Biochemist: I want to work through edits to a nanobody against the galactitol-specific phosphotransferase enzyme IIB component, a bacterial protein. Both chains are numbered straight along the sequence shown.
Target: MKTYKILVSCGSGIATSTVIANRVKKLCEDNEIDVSIKQVKIVEVEKLAPDYDLIVSSTRVPNTVKTPSIFAISYLTGVNQEATDKEVVSKLKHIVEK
Starting nanobody, the first parent: QVQLVESGGGLVQAGGSLRLSCAASRSVSSIFLMGWYRQAPGKQRELVADISSSGSTGYADSVKGRFTIARDNAKNTAYLQMNSLKPEDTAVYYCNAVIDDSPVKILWGQGTQVTVSS

In silico complex, binder last:
């Protein structure tokens, strides 16, 4: 069974990345997707992204980053969290099917 | 405590323009994201536009090319210029701020009504 590598990023705030990481971890467990999560600052994302399958971030990721990314501010605001859940699962299952 | 105050809503004919403003009630240097959400009757609140402290912007597809978000960091104020308004833009518009604090704080305004008549 493949372990998918997820990069969780935030702006300058550390607290936001933990909230996002915990939500993503639980979501993947509930969908039987085996994941490894690394929390980083947004400035580190461009360097690390090639080694990862998905980026989930509270800050918008630069267009130069080719790894699929999800803007997950919904996990902080509480607005439309389910849409973000579906996007995360969908992108990860897309990778599995390919 | 810090409060968000919206202004600039109102009634406008289709094709018209409005400019919304949202100001924090006191200076706070740690707001990393300000944005506008809207909620039409019977619908879920949705993101319209947001802008980071570095000026990076995002827009809902339904408003791209018509709305422009801007931010004055010194005043902790966000502005939403809404052009080419359509009846489907009718909603209560809420300002939102995400404060990088420990724990993170999420602020919402009380809302300002925008009504676009055909």
């Amino acid at each position: 069974m493949k372990t998918y590598k997820i990069l969780v990023s935030c702006g300058s705030g550390i607290a936001t990345s933990t909230v996002i990481a915990n939500r993503v971890k639980k979501l993947c467990e509930d969908n039987e997707i085996d994941v490894s999560i690394k929390q980083v600052k947004i400035v580190e994302v461009e360097k690390l992204a090639p080694d990862y399958d998905l980026i989930v971030s509270s800050t918008r990721v630069p267009n130069t980053v080719k790894t699929p990314s999800i803007f997950a501010i919904s996990y902080l605001t509480g607005v439309n969290q389910e849409a973000t859940d579906k996007e995360v699962v969908s992108k990860l299952k897309h990778i599995v099917e390919k | 405590q810090v409060q968000l105050v919206e202004s600039g809503g109102g009634l406008v004919q289709a094709g018209g323009s409005l400019r919304l403003s949202c100001a924090a009630s006191r200076s706070v240097s740690s707001i990393f994201l300000m944005g506008w959400y809207r909620q039409a009757p019977g619908k879920q609140r949705e993101l319209v536009a947001d802008i980071s402290s570095s000026g990076s912007t995002g827009y809902a597809d339904s408003v791209k090319g018509r709305f422009t978000i801007a931010r004055d960091n010194a005043k902790n104020t966000a502005y939403l210029q809404m052009n080419s308004l359509k009846p489907e833009d009718t909603a209560v518009y809420y300002c939102n701020a995400v404060i990088d604090d420990s724990p993170v704080k999420i602020l919402w305004g009380q809302g300002t009504q925008v009504t676009v008549s055909s």

Structural biologist: The structures are computed models, and whether each edit helps or hurts binding is likewise a computer prediction that no experiment has confirmed.

Biochemist: True or false: D50E, G58L and V98I together strengthen binding to the target. In CDR2, D50 forms a salt bridge with the target's R60 and lies against its F71, while G58 brushes R60. In CDR3, V98 lightly meets the target's I73 and L76.

Structural biologist: False; predicted binding gets much weaker, so the parent stays. The model finds no reliable placement for this design, so there are no new contacts to read. One possible reason is that the larger side chains at 50 and 58 crowd the area around R60, but the three edits can't be separated.

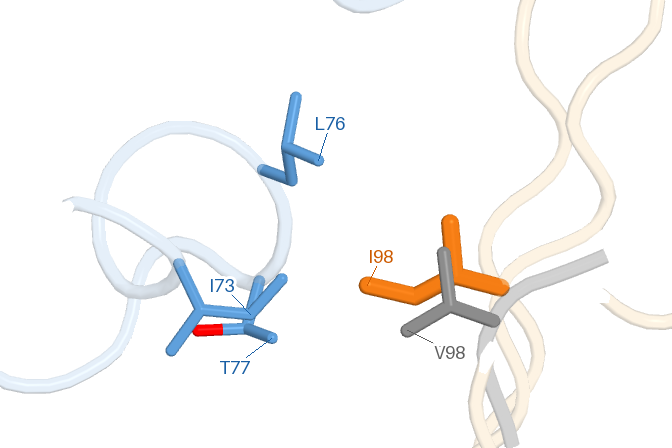
Close-up of V98I, with the old side chain in gray, the new one in orange and the target's I73, L76 and T77 in blue. These views use one predicted model apiece and draw its polar contacts as dashes; only those that persist from model to model count as bonds in the text.

Biochemist: Would I99R make the binder better? I99 is in CDR3 and has no lasting contact with the target.

Structural biologist: Probably, yes; the design is predicted to bind better and becomes the parent. R99 doesn't touch the target either. The gains are at its neighbors: the binder's F32 now rests on the target's S58, and D100 on G13 and T16. Arginine may simply suit an exposed spot better than isoleucine does, but the contacts don't show how that would shift the neighbors.

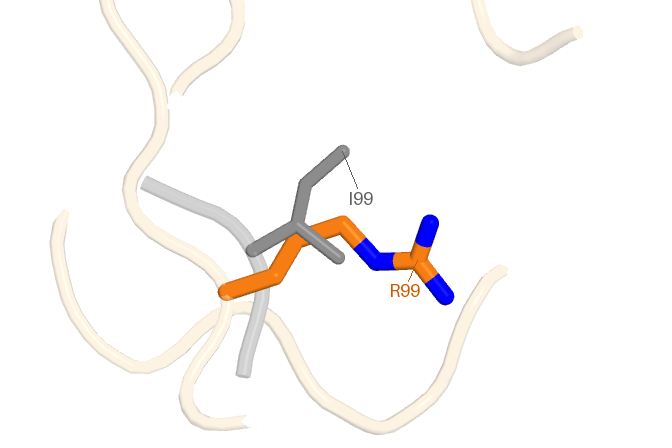
Close-up of I99R, where no target residue is close enough to be drawn.

Biochemist: If you have time, could you check for me whether L33K gives the target a stronger partner than the parent? L33, in CDR1, sits against the target's I73.

Structural biologist: No, a much weaker one by prediction, and the parent stays. The model no longer settles on a dependable pose. This is a single edit, so the loss belongs to it: lysine probably brings a charge to a place where leucine had a greasy partner.

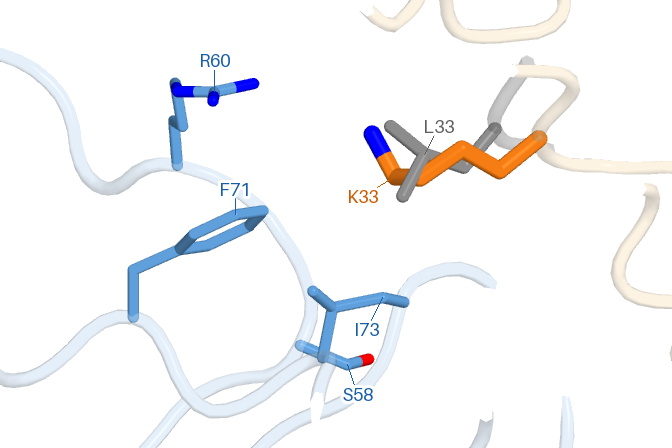
Close-up of L33K, with the target's S58, R60, F71 and I73.

Biochemist: Would S53D likely compromise the hold of the binder on the target? S53 is in CDR2 and makes no steady contact.

Structural biologist: Unlikely; the predicted hold stays about the same, and the parent is kept. D53 makes no steady contact either, though the binder's F32 now also reaches the target's T59. With no partner nearby, the new charge probably has little to act on.

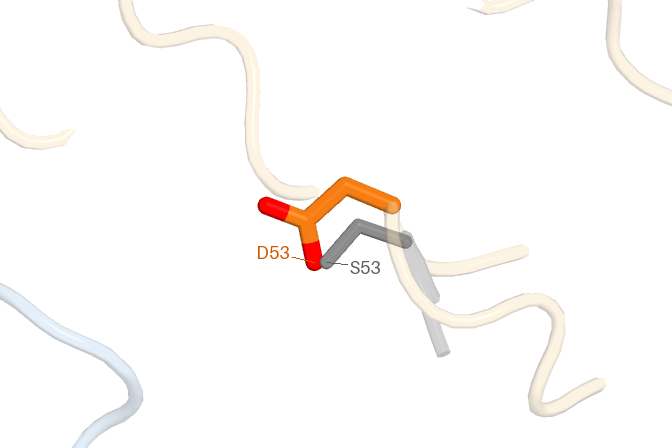
Close-up of S53D, where no target residue is close enough to be drawn.

Biochemist: Pick the right word for the binding of the variant with D50A, T57Y and I106L: stronger or weaker? D50 pairs with the target's R60 and touches F71, T57 skims R60, and I106, in CDR3, rests on L76.

Structural biologist: Weaker, and by a wide margin in the prediction, so the parent stays. Again there is no trustworthy pose to describe. Alanine can't form the salt bridge that D50 makes with R60, which may be part of the loss, but the other two edits could contribute.

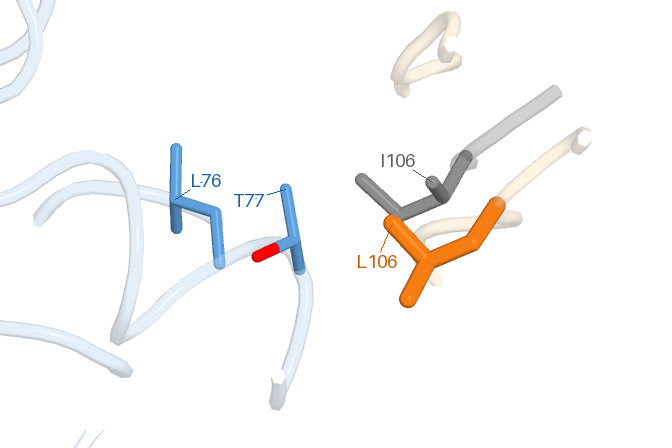
Close-up of I106L, with the target's L76 and T77.

Biochemist: True or false: S52E, K105E and I106V together strengthen binding to the target. S52, in CDR2, and K105, in CDR3, have no steady contacts, while I106 lies on the target's L76.

Structural biologist: True, predicted binding improves, and this design becomes the parent. E52 now lies along the target's T59 and R60, forms a salt bridge with R60, and its side chain hydrogen-bonds to R60's backbone. E105 touches nothing steadily, V106 only grazes L76 and T77, and D50 loses F71 but keeps its salt bridge. A second acid facing R60 is the likely reason, though the edits came together.

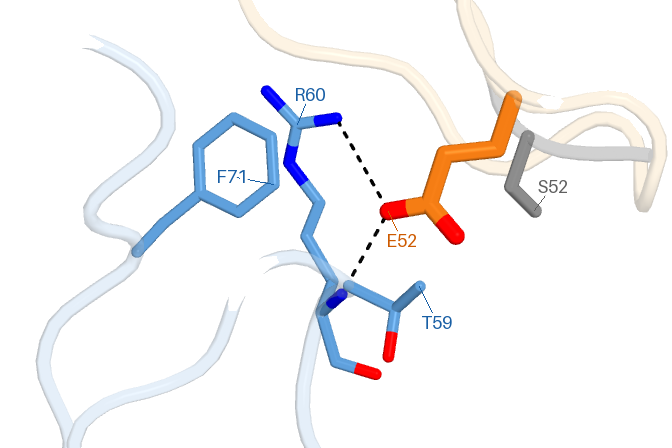
Close-up of S52E, with the target's T59, R60 and F71.

Biochemist: Would D50S, G58N and V106L make the binder better? D50 still has its salt bridge with the target's R60, G58 skims R60, and V106 grazes L76 and T77.

Structural biologist: Probably not; it looks much worse in the prediction, and the parent stays. S50 only brushes the target's F71 and I73, N58 settles on F71, and L106 on T77. E52 gains a hydrogen bond to T59 but loses the one to R60's backbone. Serine has no charge to offer R60, a plausible cause that this trio can't isolate.

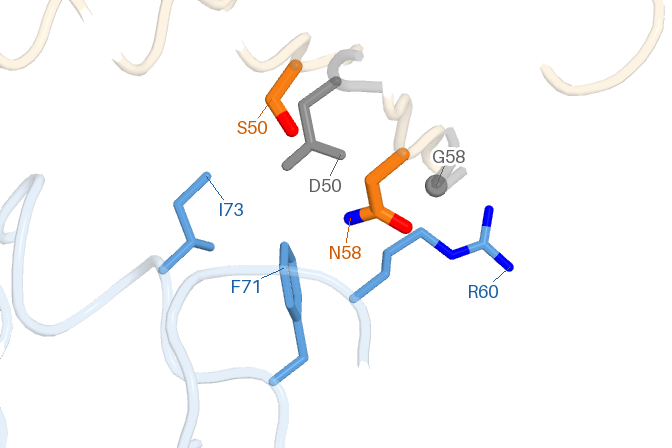
Close-up of D50S and G58N, with the target's R60, F71 and I73.

Biochemist: If you have time, could you check for me whether V98F, R99A and S102P give the target a stronger partner than the parent? All three are in CDR3. V98 lightly touches the target's I73, L76 and T77, R99 touches nothing steadily, and S102 brushes A15.

Structural biologist: No, a much weaker one is predicted, so the parent stays. F98 actually lies more fully on I73, L76 and T77. But P102 loses A15, and in CDR1 F32 loses T16 and I73 while L33 loses F71. The bulky ring at 98 may push those neighbors aside, though the other edits could share the blame.

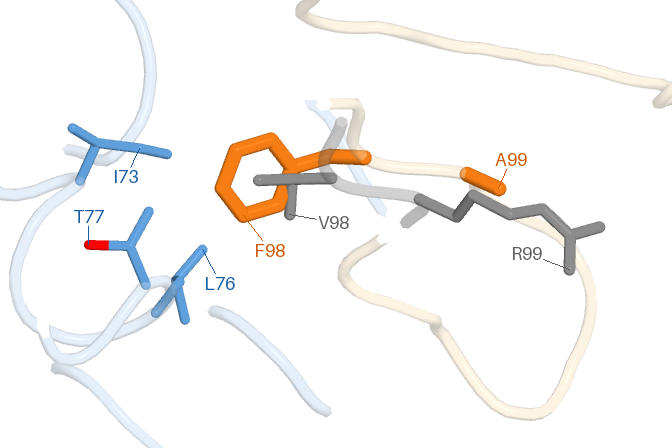
Close-up of V98F and R99A, with the target's I73, L76 and T77.

Biochemist: Would E52A, G58Q and V106M likely compromise the hold of the binder on the target? E52 has the salt bridge and backbone hydrogen bond to the target's R60 and also lies on T59. G58 skims R60, and V106 grazes L76 and T77.

Structural biologist: Yes, likely compromising it severely, by prediction; the parent stays. The model gives no reliable pose. Alanine is too short and uncharged to replace E52's links to R60, which probably matters, but the trio doesn't prove it.

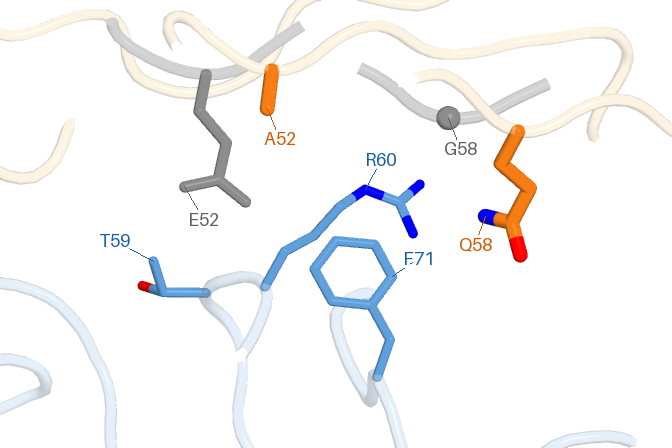
Close-up of E52A and G58Q, with the target's T59, R60 and F71.

Biochemist: Pick the right word for the binding of the variant with S56N, D100V and D101Y: stronger or weaker? S56, in CDR2, skims the target's R60. In CDR3, D100 lies on G13 and T16 and its side chain hydrogen-bonds to G13's backbone, while D101 brushes A15.

Structural biologist: Neither; the two are predicted to be about equal, and the parent stays. N56 still skims R60, V100 keeps only light touches on S12, G13 and T16, and Y101 has no steady contact. Elsewhere, E52 gains a hydrogen bond to T59 and V106 rests on T77. Those gains may offset the lost hydrogen bond.

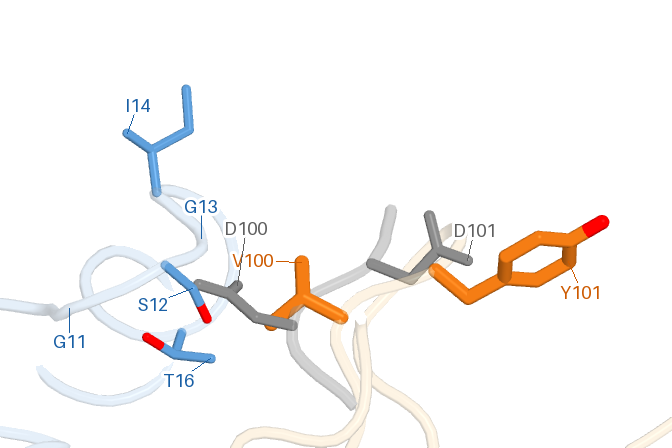
Close-up of D100V and D101Y, with the target's G11, S12, G13, I14 and T16.

Biochemist: True or false: E52Y, S56V and T57S together strengthen binding to the target. All three are in CDR2. E52 grips the target's R60 and lies on T59, while S56 and T57 only skim R60.

Structural biologist: False; predicted binding gets much weaker, and the parent stays. No dependable pose emerges. Tyrosine has size but no negative charge for R60, so losing E52 is a reasonable suspect, without being isolated.

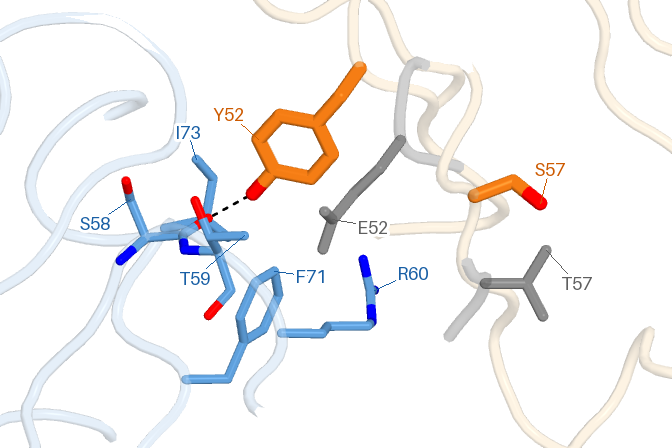
Close-up of E52Y and T57S, with the target's S58, T59, R60, F71 and I73.

Biochemist: Would T57Y, V98T and D100N make the binder better? T57 skims the target's R60, V98 touches I73, L76 and T77 lightly, and D100 lies on G13 and T16 with its hydrogen bond to G13's backbone.

Structural biologist: Probably not; it looks worse in the prediction, and the parent stays. Y57 still only skims R60, T98 loses T77, and N100 keeps G13 but loses T16 and the hydrogen bond. F32 also lets go of T16, while V106 gains T77. Threonine is more polar than valine and probably suits the greasy I73 and L76 less well, but the edits came together.

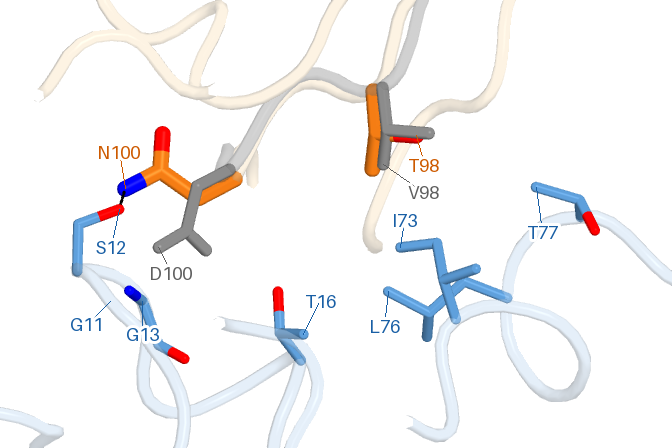
Close-up of D100N and V98T, with the target's G11, S12, G13, T16, I73, L76 and T77.

Biochemist: If you have time, could you check for me whether S30G, V98I and P103T give the target a stronger partner than the parent? S30, in CDR1, and P103, in CDR3, have no steady contacts, and V98 has its light touches on the target's I73, L76 and T77.

Structural biologist: Yes, a stronger partner by prediction, and it becomes the parent. I98 now sits firmly on I73 and L76, T103 brushes A15, and G30 touches nothing steadily. D100 trades its hydrogen bond to G13's backbone for two to T16, one to the backbone and one to the side chain. Isoleucine's extra greasy bulk probably helps, though the credit is shared. V98I also appeared in the very first trio, so its company matters.

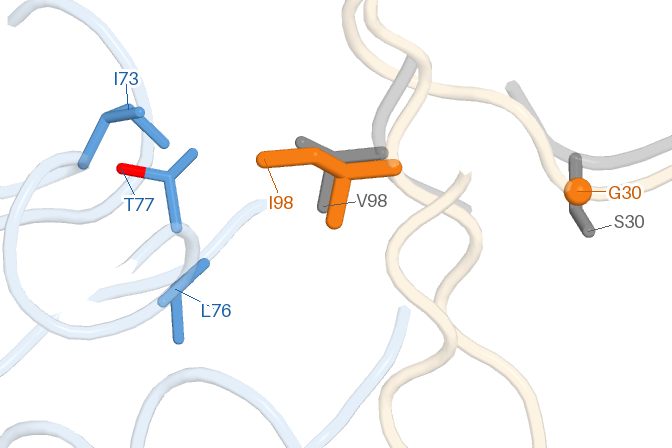
Close-up of V98I and S30G, with the target's I73, L76 and T77.

Biochemist: Would T57A, I98Y and V104H likely compromise the hold of the binder on the target? T57 skims the target's R60, I98 sits on I73 and L76, and V104, in CDR3, lies on A15 and T16.

Structural biologist: Yes, likely compromising it badly, according to the prediction; the parent stays. The model offers no trustworthy pose. Both CDR3 edits put larger, more polar side chains where small greasy ones fit, which may be the trouble, but neither was tried alone.

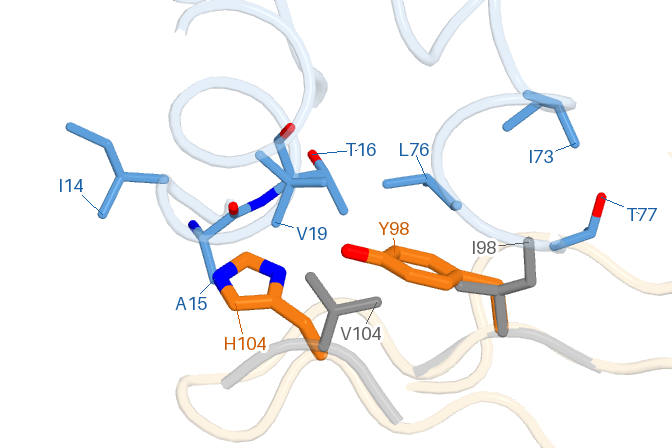
Close-up of V104H and I98Y, with the variant laid onto the earlier design's pose beside the target's I14, A15, T16, V19, I73, L76 and T77.

Biochemist: Pick the right word for the binding of the variant with L33V, E52D and D100F: stronger or weaker? L33 lies on the target's F71 and I73, E52 holds R60 and lies on T59, and D100 rests on G13, A15 and T16 with its two hydrogen bonds to T16.

Structural biologist: Weaker, by a wide margin in the prediction, and the parent stays. V33 keeps only I73, D52 has no steady contact, and F100 keeps only A15. D50 regains F71, but F32 loses I73. Aspartate is shorter than glutamate and probably can't reach R60 from position 52, one likely loss among several.

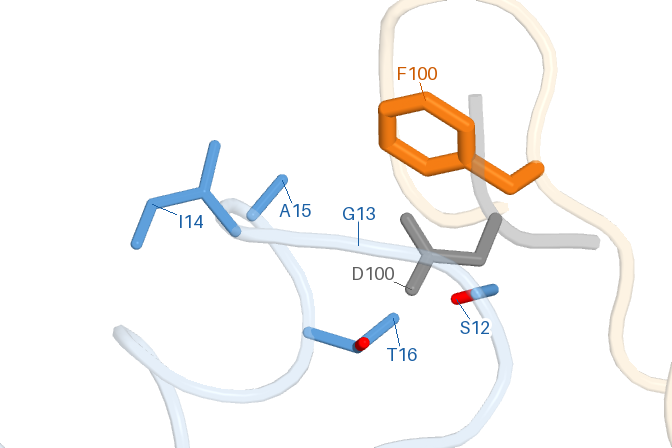
Close-up of D100F, with the target's S12, G13, I14, A15 and T16.

Biochemist: True or false: F32Y, D101T and S102T together strengthen binding to the target. F32 lies on the target's T16, S58 and I73, D101 has no steady contact, and S102 brushes A15.

Structural biologist: False; predicted binding is essentially unchanged, and the parent stays. Y32 keeps T16 and S58, swaps I73 for T59, and its side chain hydrogen-bonds to S58's backbone. T101 grazes G13, I14 and A15, and T102 still brushes A15. Tyrosine keeps the aromatic ring, so its polar gain may roughly balance the lost greasy contact.

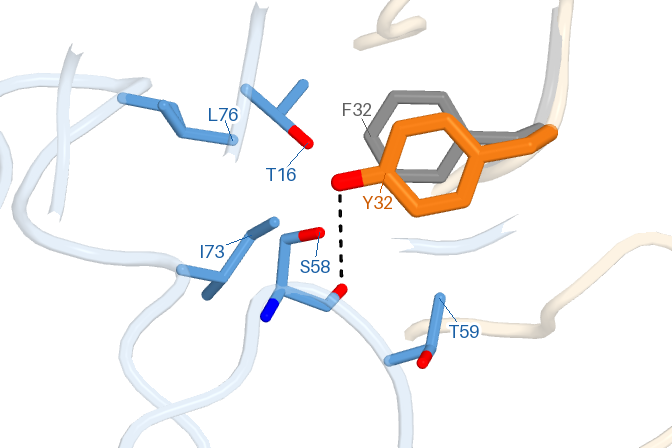
Close-up of F32Y, with the target's T16, S58, T59, I73 and L76.

Biochemist: Would S53D, S54D and S102G make the binder better? S53 and S54, in CDR2, have no steady contacts, and S102 brushes the target's A15.

Structural biologist: Probably not; it looks unchanged in the prediction, and the parent stays. Neither aspartate finds a steady partner, and G102 still brushes A15. D100 loses its hydrogen bond to T16's side chain but keeps the one to T16's backbone. The edited residues do little at the interface, which probably explains the small effect.

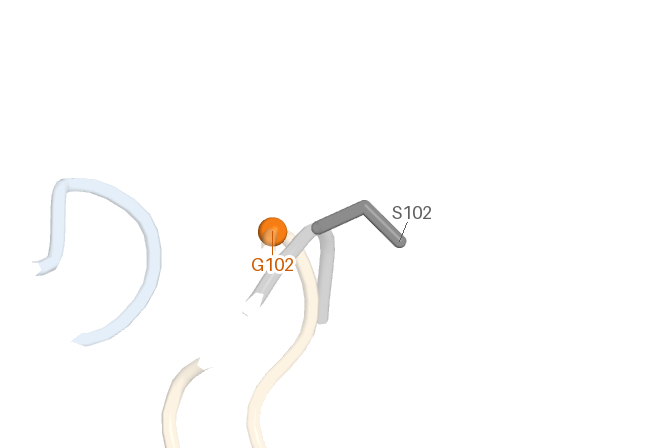
Close-up of S102G, where no target residue is close enough to be drawn.

Biochemist: If you have time, could you check for me whether S102G alone gives the target a stronger partner than the parent? It's the same light touch on the target's A15.

Structural biologist: No, an equivalent one is predicted, so the parent stays. G102 still brushes A15, and D100 again loses only the hydrogen bond to T16's side chain. Position 102 probably contributes too little for the missing side chain to matter.

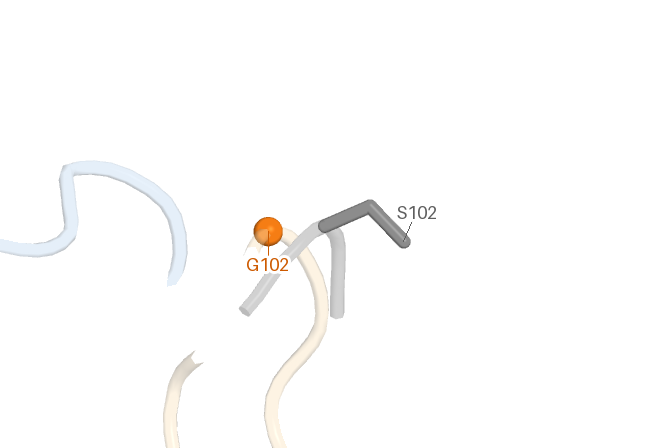
Close-up of S102G on its own, where no target residue is close enough to be drawn.

Biochemist: Would E52D, T57Q and S102L likely compromise the hold of the binder on the target? E52 has its salt bridge and backbone hydrogen bond to the target's R60 and lies on T59. T57 skims R60, and S102 brushes A15.

Structural biologist: Yes, likely compromising it severely, by prediction; the parent stays. D52 loses every steady contact, while Q57 and L102 touch just what their predecessors did. The shorter acid is the likeliest cause, since the charge is kept but the reach is not.

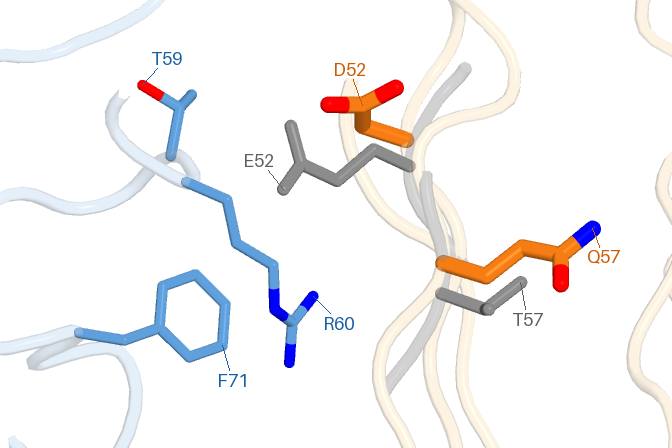
Close-up of E52D and T57Q, with the target's T59, R60 and F71.

Biochemist: So which design finishes on top?

Structural biologist: The one that brought in S30G, V98I and P103T, on top of I99R, S52E, K105E and I106V. It is predicted to bind far better than the starting nanobody.
Final design: QVQLVESGGGLVQAGGSLRLSCAASRSVSGIFLMGWYRQAPGKQRELVADIESSGSTGYADSVKGRFTIARDNAKNTAYLQMNSLKPEDTAVYYCNAIRDDSTVEVLWGQGTQVTVSS

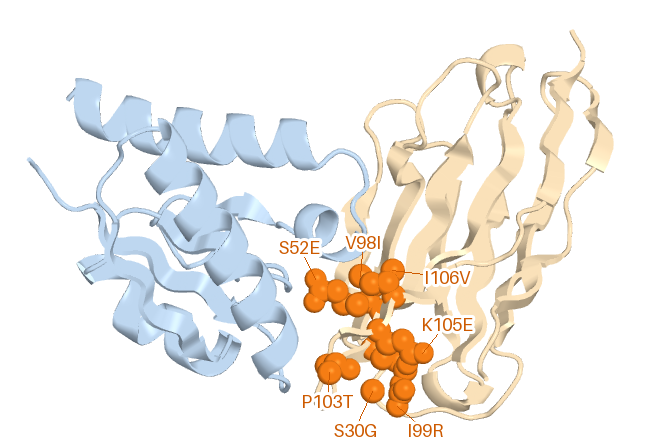
The whole final complex, with the target in pale blue, the binder in pale orange and the side chains that differ from the start shown as orange spheres.

Biochemist: What does this target want from a binder?

Structural biologist: The predictions favor acids facing the target's R60. Glutamate at 52 is the clearest case: alanine, tyrosine and aspartate all come out far worse there, though always alongside other edits. D50 also pairs with R60, and every design that replaces it falls far behind, with the same caveat.

Next comes a greasy patch around the target's F71, I73 and L76. Leucine suits position 33, and lysine alone is predicted to ruin it. Isoleucine at 98 looks best in the later background, while threonine, phenylalanine and tyrosine all sit in losing sets. An aromatic ring at 32 spans T16 and S58, and tyrosine seems to serve as well as phenylalanine. V104 covers A15 and T16, and histidine there belongs to a failed set.

D100 hydrogen-bonds to T16, yet valine was tolerated there in one combination, so the acid looks useful but not essential. Positions 53 and 102 have room for change: aspartate at 53 and glycine at 102 each leave the prediction about level.

What to avoid is a charge against the greasy patch, a short or uncharged residue at 52, and, more tentatively, bulk at 58, where leucine, asparagine and glutamine appear only in designs predicted to be far worse.